Client: What is the target, and where is the site?

Consultant: It is a Bacillota protein of the alkyl hydroperoxide reductase/thiol-specific antioxidant/Mal allergen family, possibly a single domain. The site is largely helical, with leucines and a tryptophan beside several arginines.

Client: The target sequence is: MTTRTGEQGIAPRKIPWDGPRSSLRNARPDSRHDPVPAEPGLLTRLREAWLRLRMPRPGQPAPSFNLPLAGTGDQHLRLEDLRGRPVVLLFFPFAFSPGCCNEIEAFTARYPDFARQRAEVVGISTDSPYALQAWAERYRVPFPLASDYNRRVIRRYGVAISRWGLEQFADRAVFVLDEHGRVHWTWRAPDLGYLPDPAQVLAHLPRPEA

The starting minibinder is: MDEEFKRHARKFYEFFLAFVKALKKKTKNKKKRKKIFREVFSTFYEDFIEDFDEPFSDEQEEIFKKMYKKLLKELD

This is the structural model for those sequences.
């Protein structure tokens, strides 16, 4: 949601200095007669550029999160609880979409290799915890799926995109974290037609000194 | 001050510095470009503070207040 809260009902957000109020978002009421632009508007392009710049890079701490897990939504996963081992974060657009089904099957098939290296794997999308539960059951996914329904984590990781009239969902991206929660390696699809390769992700797991 | 906050605040400044430079080149009318900057900056700042679990401290807000004033002057 690009803050498209049921439009500016009343009190705009206060800024503590002499800056403009945020009352000009979609300021032209009933301008539905304007031609639909062939490309995303300037604000949409600026927002995606800004979000990509936020993407953490190798060597930086991964943004924290506390997300409900697939299921009834009463169990949560905090990134801090995964300290002590490598972590693979798999961001993906939507449960049950064909590309995501192929991706999840590939990572499920290779999950024993991740487990042998003591790596945690966590899938993250903006689906509800219930949708993720149904998907995990259907595909017998052996690793947790976490719901970023409120979109905060995809924005902090810089992987939020908008396509096909759907706003702020996860791009395909992989973050490999070391045992201290620092980003070790990243991958991001050039477009949504590309899927991450589990073998490549395995090859980039951090290795402890022997 | 939180290292995550500092990192994102620096990226916020870098992004808007690039935006201001491009805006100055594209839009020669000072009033118009300052109006555009104020609107975009306010919108992105409101989104940015919502990404954090706790409200910004006075020190954190002061960083953005100084940033806003500096960037606005660049459009003179």
């Amino acid at each position: 949601m690009t803050t498209r809260t049921g439009e500016q009902g009343i009190a705009p957000r206060k800024i503590p200095w002499d800056g403009p109020r945020s009352s000009l978002r979609n300021a032209r009421p009933d301008s539905r007669h304007d031609p639909v632009p062939a490309e995303p508007g300037l604000l949409t392009r600026l927002r995606e550029a800004w979000l990509r710049l936020r993407m953490p890079r190798p060597g930086q701490p991964a943004p924290s999160f506390n997300l409900p897990l697939a299921g009834t939504g009463d169990q949560h996963l905090r990134l801090e609880d995964l300290r002590g081992r490598p972590v693979v974060l798999l961001f993906f657009p939507f449960a049950f979409s064909p590309g995501c089904c192929n991706e999840i099957e590939a990572f499920t098939a290779r999950y024993p290799d991740f487990a042998r290296q003591r790596a945690e794997v966590v899938g993250i999308s903006t689906d509800s915890p219930y949708a993720l539960q149904a998907w995990a059951e259907r595909y017998r996914v052996p690793f947790p799926l976490a719901s970023d329904y409120n979109r905060r984590v995809i924005r902090r990781y810089g992987v939020a995109i908008s396509r096909w009239g759907l706003e702020q969902f996860a791009d395909r991206a992989v973050f490999v974290l070391d045992e201290h929660g620092r980003v070790h390696w990243t991958w991001r699809a050039p477009d949504l037609g590309y899927l991450p390769d589990p073998a490549q992700v395995l090859a980039h797991l951090p290795r402890p000194e022997a | 001050m939180d290292e995550e906050f500092k990192r994102h605040a620096r990226k916020f400044y870098e992004f808007f510095l690039a935006f201001v430079k491009a805006l100055k080149k594209k839009t020669k009318n000072k009033k118009k470009r300052k109006k555009i900057f104020r609107e975009v900056f306010s919108t992105f700042y409101e989104d940015f503070i919502e990404d954090f679990d706790e409200p910004f401290s006075d020190e954190q807000e002061e960083i953005f207040k100084k940033m806003y004033k500096k960037l606005l002057k660049e459009l003179d």

Consultant: Every structure and outcome here is computed, with nothing measured. Each variant is compared with the working design, the best so far.

Client: Take the binder mutations Lys11→Arg/Ser42→Phe/Tyr45→Arg. Lys11 meets the target's Trp50 and Leu53, Ser42 hydrogen-bonds to its Pro20 backbone, and Tyr45 has no steady partner.

Consultant: Predicted binding is weaker. No reliable pose emerges, so contacts cannot explain why.

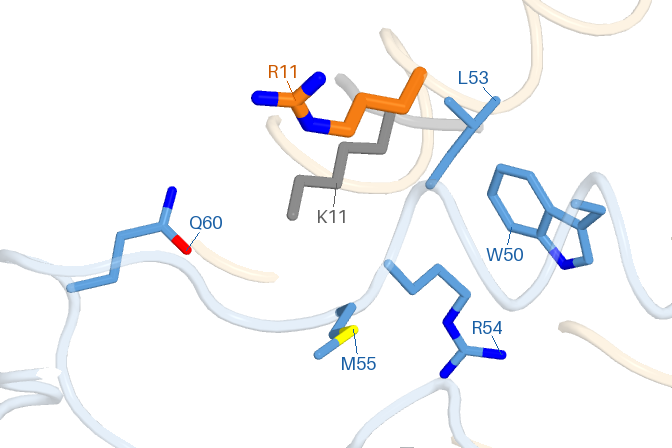
Lys11→Arg near the target's Trp50 and Leu53, with the old side chain gray, the new orange and target residues blue. These views use one predicted model apiece and draw its polar contacts as dashes; only those that persist from model to model count as bonds in the text.

Client: And Phe19→Tyr/Phe44→Tyr/Glu46→Gln? Both phenylalanines touch the target's Leu46, Phe44 also its Leu43, Arg47 and Trp50; Glu46 is unengaged.

Consultant: This is far inferior by the score, and its placement is uncertain. Hydroxyls may be costly to bury against leucines.

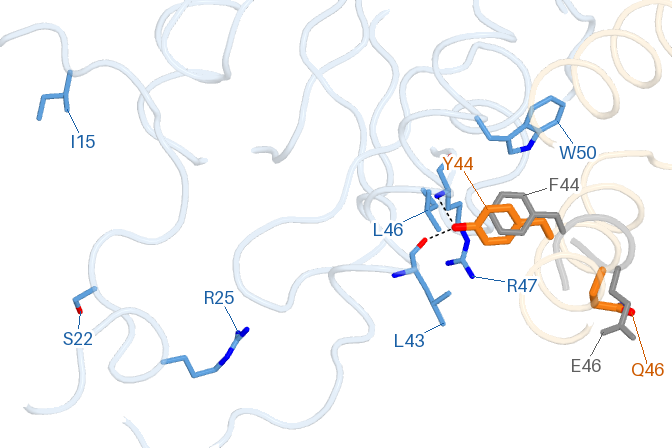
Phe44→Tyr/Glu46→Gln near the target's Leu43, Leu46, Arg47 and Trp50.

Client: What about Phe15→His/Ile49→Tyr/Asp51→Glu? Phe15 covers the target's Leu46, Ala49, Trp50 and Leu53, Ile49 grazes its Arg13, and Asp51 pairs with its Arg54 and Arg155.

Consultant: Predicted binding is much weaker, without a dependable pose. Polar histidine plausibly suits that greasy patch poorly.

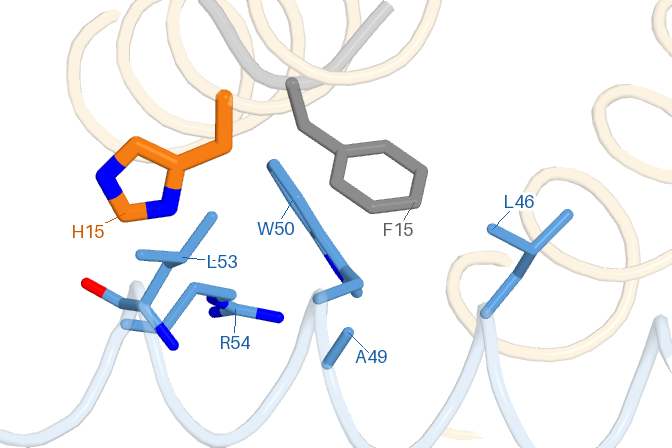
Phe15→His beside the target's Leu46, Ala49, Trp50 and Leu53.

Client: Next is Phe15→Leu/Glu39→Asp/Phe44→Tyr. Both rings lie on the target's hydrophobic patch, while Glu39 skims its Pro20.

Consultant: It is predicted to be strongly deleterious and finds no clear placement. Leucine may cover too little, but Tyr44 is also suspect.

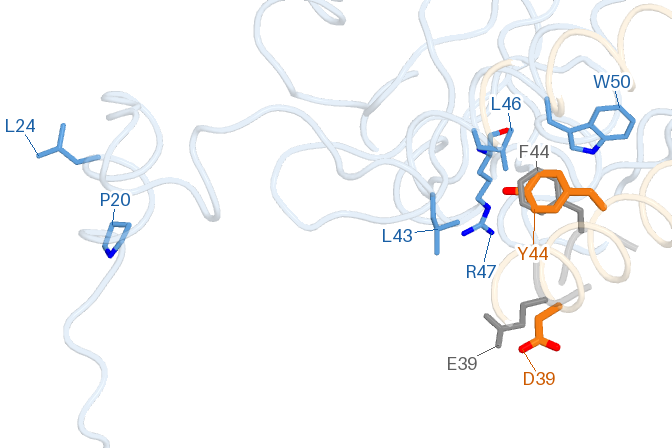
Phe44→Tyr/Glu39→Asp with the target's Pro20, Leu46 and Trp50.

Client: How about Glu4→Lys/Lys11→His/Phe19→Glu? Glu4 forms a salt bridge with the target's Arg156; Lys11 rests on its Trp50, Phe19 on its Leu46.

Consultant: The variant is far inferior by the score, its pose unresolved. Lysine facing arginine, or a carboxylate against leucine, could be responsible.

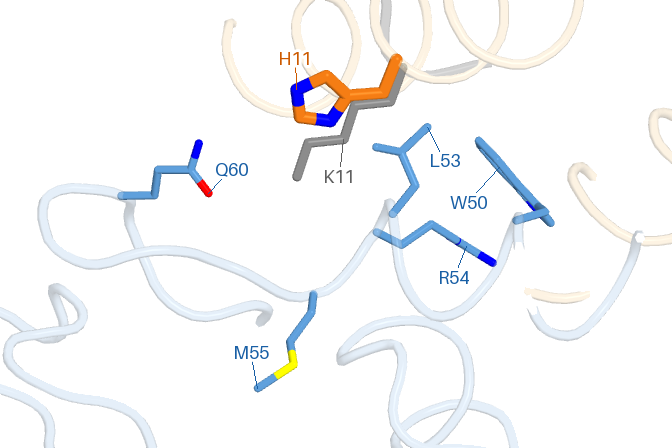
Lys11→His, laid onto the earlier pose, near the target's Trp50 and Leu53.

Client: Consider Lys11→Tyr/Asp51→Val/Lys65→Leu. The old residues contact the target's Trp50 and Leu53, Arg54 and Arg155, and Trp17, respectively.

Consultant: Predicted binding is much weaker. With no trustworthy pose, the cause stays open.

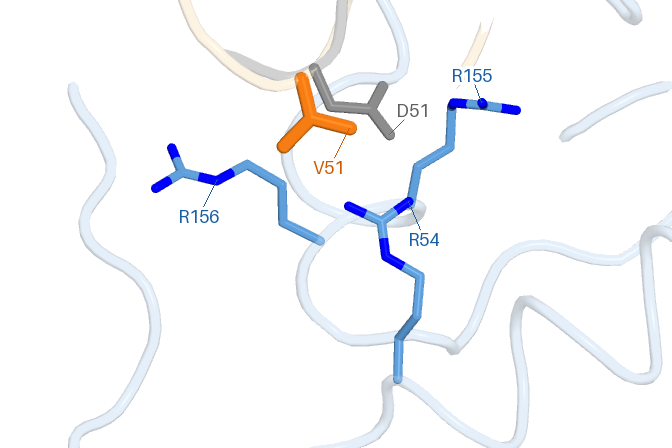
Asp51→Val, laid onto the earlier pose, near the target's Arg54, Arg155 and Arg156.

Client: And Arg7→Glu/Lys11→Arg/Asp51→Gly? Arg7 leans on the target's Gln60, Lys11 on its Trp50, and Asp51 on its Arg54 and Arg155.

Consultant: This is predicted to be deleterious. The binder shifts, and although Gly51 makes a backbone hydrogen bond with the target's Arg156, Phe19 leaves its Leu46. Arg11 approaches the target's Arg57, where repulsion may outweigh the gains.

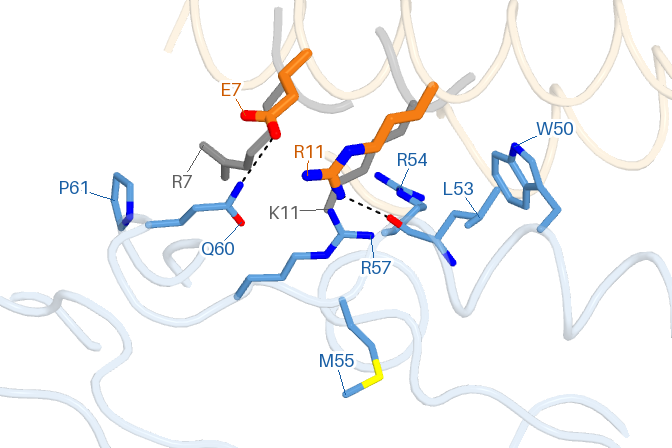
Lys11→Arg/Arg7→Glu near the target's Trp50, Arg57 and Gln60.

Client: What of Val40→Ala/Phe44→Leu/Lys69→Glu? Only Phe44 has steady contacts, with the target's Leu43, Leu46, Arg47 and Trp50.

Consultant: Predicted binding is stronger, making this the working design. Leu44 keeps all those partners except Leu43, which the binder's Glu39 now reaches. Ala40 brushes the target's leucines, and Glu69 stays free. Smaller side chains may seat the helix better, though no mutation is isolated.

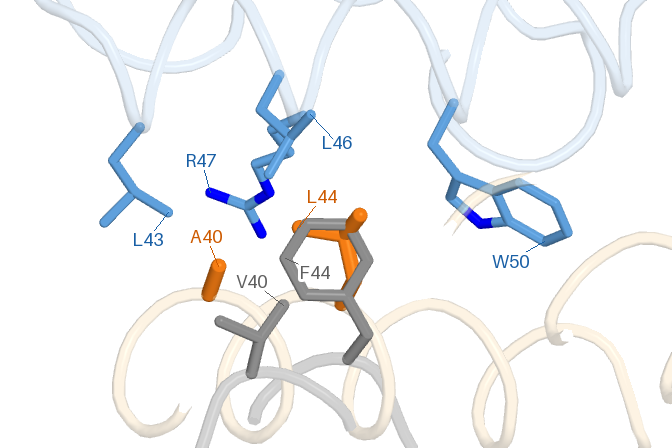
Phe44→Leu/Val40→Ala against the target's Leu43, Leu46, Arg47 and Trp50.

Client: Then His8→Trp/Phe15→Pro/Thr43→Asp? His8 grazes the target's Trp50 and Arg54, Phe15 covers the hydrophobic patch, and Thr43 meets the target's Leu43 and Arg47.

Consultant: It is far inferior by the score, with no settled pose. Proline probably disrupts the helix besides removing the ring.

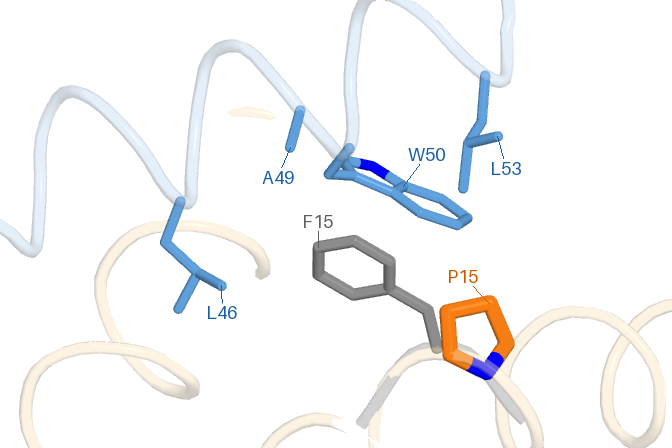
Phe15→Pro, laid onto the earlier pose, by the target's Leu46, Trp50 and Leu53.

Client: What does Asp51→Gly do alone? The aspartate currently forms a salt bridge with the target's Arg54.

Consultant: It is predicted to be beneficial and is carried forward. Gly51 makes only slight contact, but the binder's Asp47 and Phe48 gain backbone hydrogen bonds with the target's Arg54, while bonds to its Arg152 lapse. Removing the side chain apparently lets Arg54 reach the helix end.

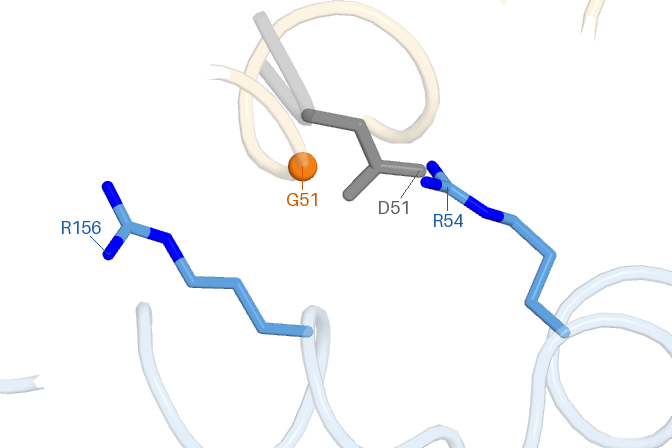
Asp51→Gly near the target's Arg54 and Arg156.

Client: And Gly51→Trp, where glycine lightly touches the target's Arg54 and Arg156?

Consultant: Predicted binding is weaker. Trp51 lies against the target's Arg54, and both backbone bonds to that arginine vanish, suggesting that bulk blocks its approach.

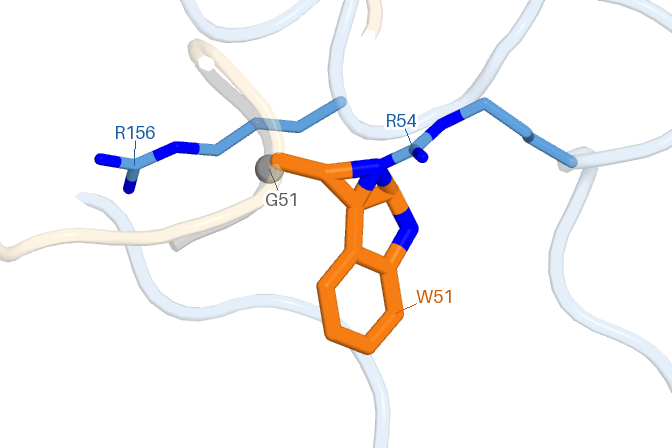
Gly51→Trp beside the target's Arg54 and Arg156.

Client: Now Lys11→Met/Arg38→Lys/Glu39→Lys. Lys11 sits on the target's Trp50 near its Arg57, Arg38 is unengaged, and Glu39 touches its Leu43.

Consultant: This is superior by the score and becomes the working design. Met11 contacts the target's Trp50 and Leu53, Lys39 retains its Leu43, and Lys38 remains free. Methionine plausibly adds hydrophobic contact while removing repulsion, though the three mutations share the credit.

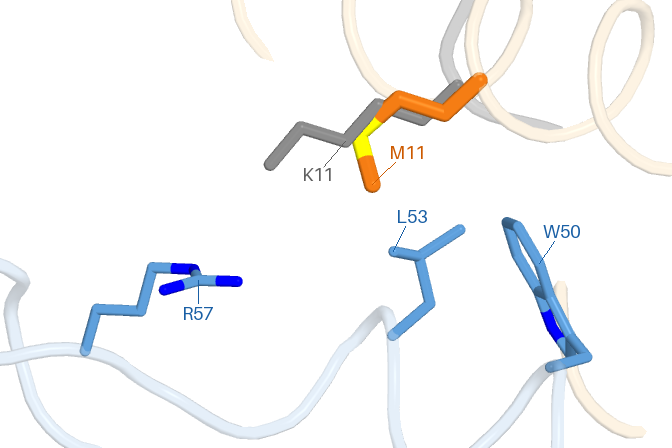
Lys11→Met with the target's Trp50, Leu53 and Arg57.

Client: How does Met11→Glu/Glu50→Gln/Phe52→Ile fare? Met11 touches the target's Trp50 and Leu53, Glu50 pairs with its Arg152 and Arg155, and Phe52 skims its Arg54 and Arg156.

Consultant: The prediction is strongly deleterious. The pose moves, Glu11 loses the target's Leu53, and Gln50 and Ile52 merely graze arginines. Losing both salt bridges and hydrophobic contact likely matters.

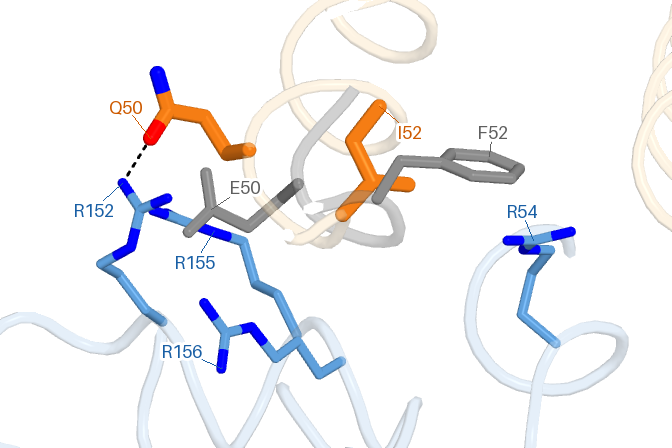
Glu50→Gln/Phe52→Ile among the target's Arg54, Arg152, Arg155 and Arg156.

Client: And Phe16→Asn/Lys35→Glu/Glu61→Lys? Only Phe16 reaches the target, faintly, at Leu46.

Consultant: They are predicted to be neutral and are not kept. No new residue makes steady contact, which probably explains it, although the binder's Glu50 loses its salt bridge to the target's Arg155.

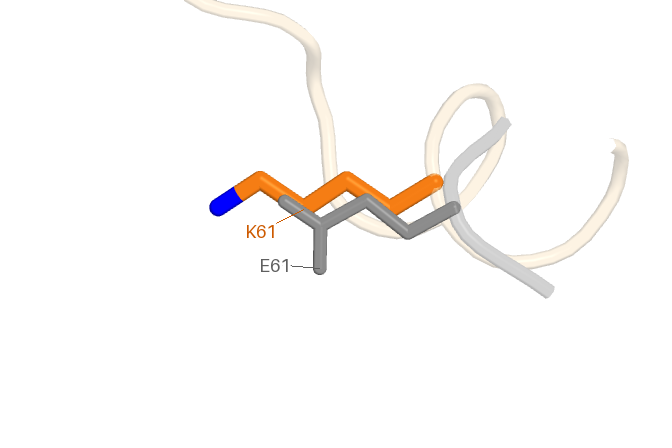
Glu61→Lys, with no target residue close enough to draw.

Client: What about Met11→Val/Phe19→Trp/Leu44→Tyr? Met11 meets the target's Trp50 and Leu53, Phe19 its Leu42 and Leu46, and Leu44 its Leu46, Arg47 and Trp50.

Consultant: Predicted binding is far weaker, and the pose is undetermined. Larger rings may crowd the patch; every variant with Tyr44 fares badly, though always alongside other mutations.

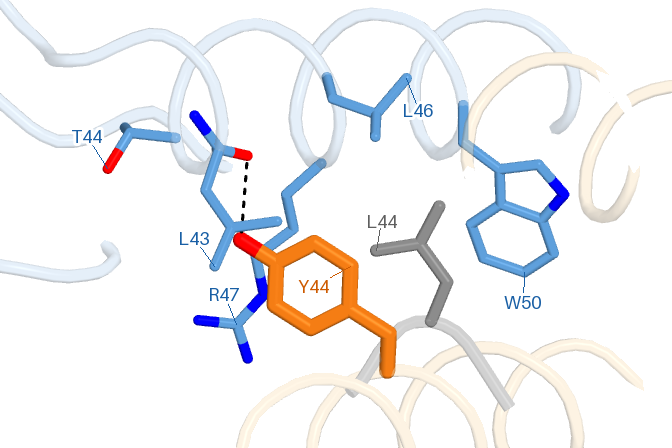
Leu44→Tyr by the target's Leu46, Arg47 and Trp50.

Client: Take Arg7→Glu/Lys39→Glu/Gly51→Phe. Arg7 brushes the target's Gln60, Lys39 touches its Leu43, and Gly51 skims its Arg54 and Arg156.

Consultant: The result is inferior by the score. The binder shifts, Glu7 loses contact and Glu39 keeps it. Phe51 rests on the target's Arg54, which gains a hydrogen bond with the binder's His8 but loses one with its Asp47 backbone. Bulk again seems to interfere.

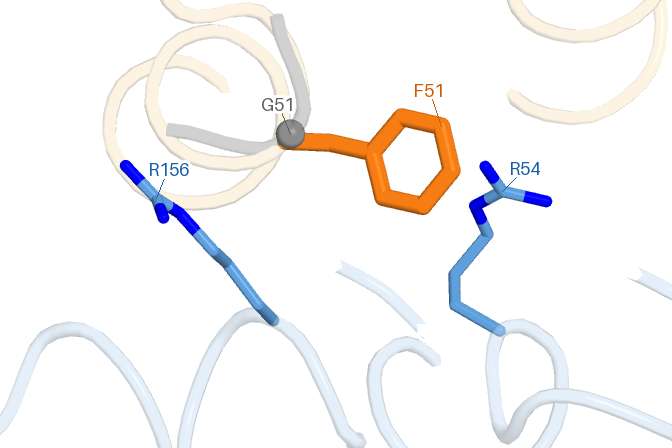
Gly51→Phe near the target's Arg54 and Arg156, with the old binder laid onto the new pose.

Client: And Lys6→Ile, where lysine has no steady target contact?

Consultant: Predicted binding is essentially unchanged, so the working design stays. Isoleucine finds no partner either, presumably lying outside the interface.

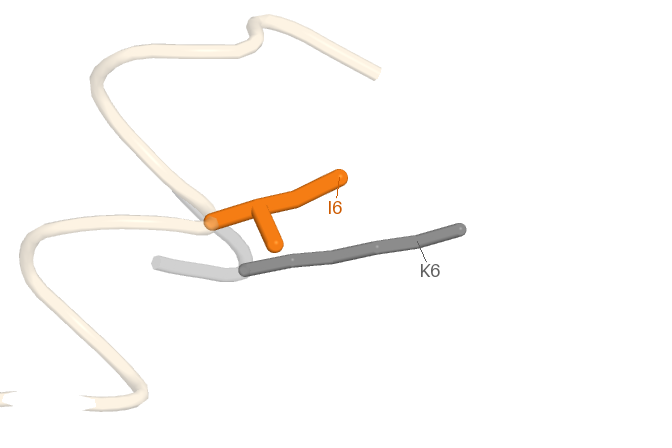
Lys6→Ile, with no target residue near enough to show.

Client: Which design is best overall?

Consultant: The one combining Lys11→Met/Arg38→Lys/Glu39→Lys/Val40→Ala/Phe44→Leu/Asp51→Gly/Lys69→Glu. Its predicted binding is far stronger than the start's, with a confidently modelled interface.

Its sequence is: MDEEFKRHARMFYEFFLAFVKALKKKTKNKKKRKKIFKKAFSTLYEDFIEGFDEPFSDEQEEIFKKMYEKLLKELD

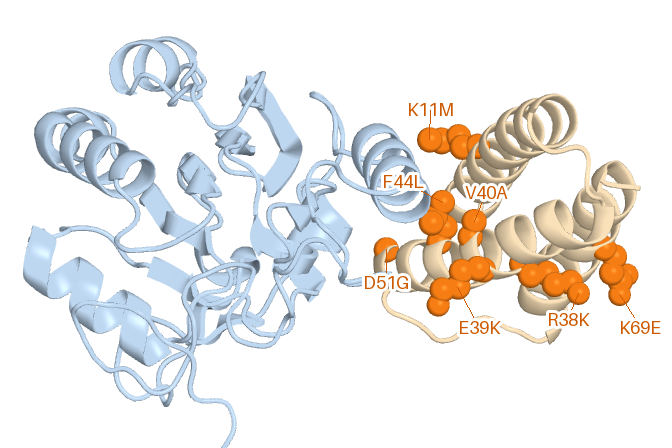
The final complex, with the target pale blue, the binder pale orange and side chains that differ from the start as orange spheres.

Client: So what does this target want?

Consultant: The predictions favor hydrophobic cover for the target's Leu42, Leu46, Trp50 and Leu53, supplied by the binder's Met11, Phe12, Phe15, Phe19, Leu44 and Phe48, with Lys39 and Thr43 against the target's Leu43. They favor acids at binder positions 47, 50 and 53, facing the target's Arg47, Arg152, Arg155 and Arg156. Glycine at binder position 51 seems to open the backbone to the target's Arg54, and is the only gain isolated by a single mutation.

They disfavor bulk at 51 and, on less certain evidence from combined mutations, charge at 11, replacing Phe15 or Phe19, tyrosine at 44, and neutralizing Glu50.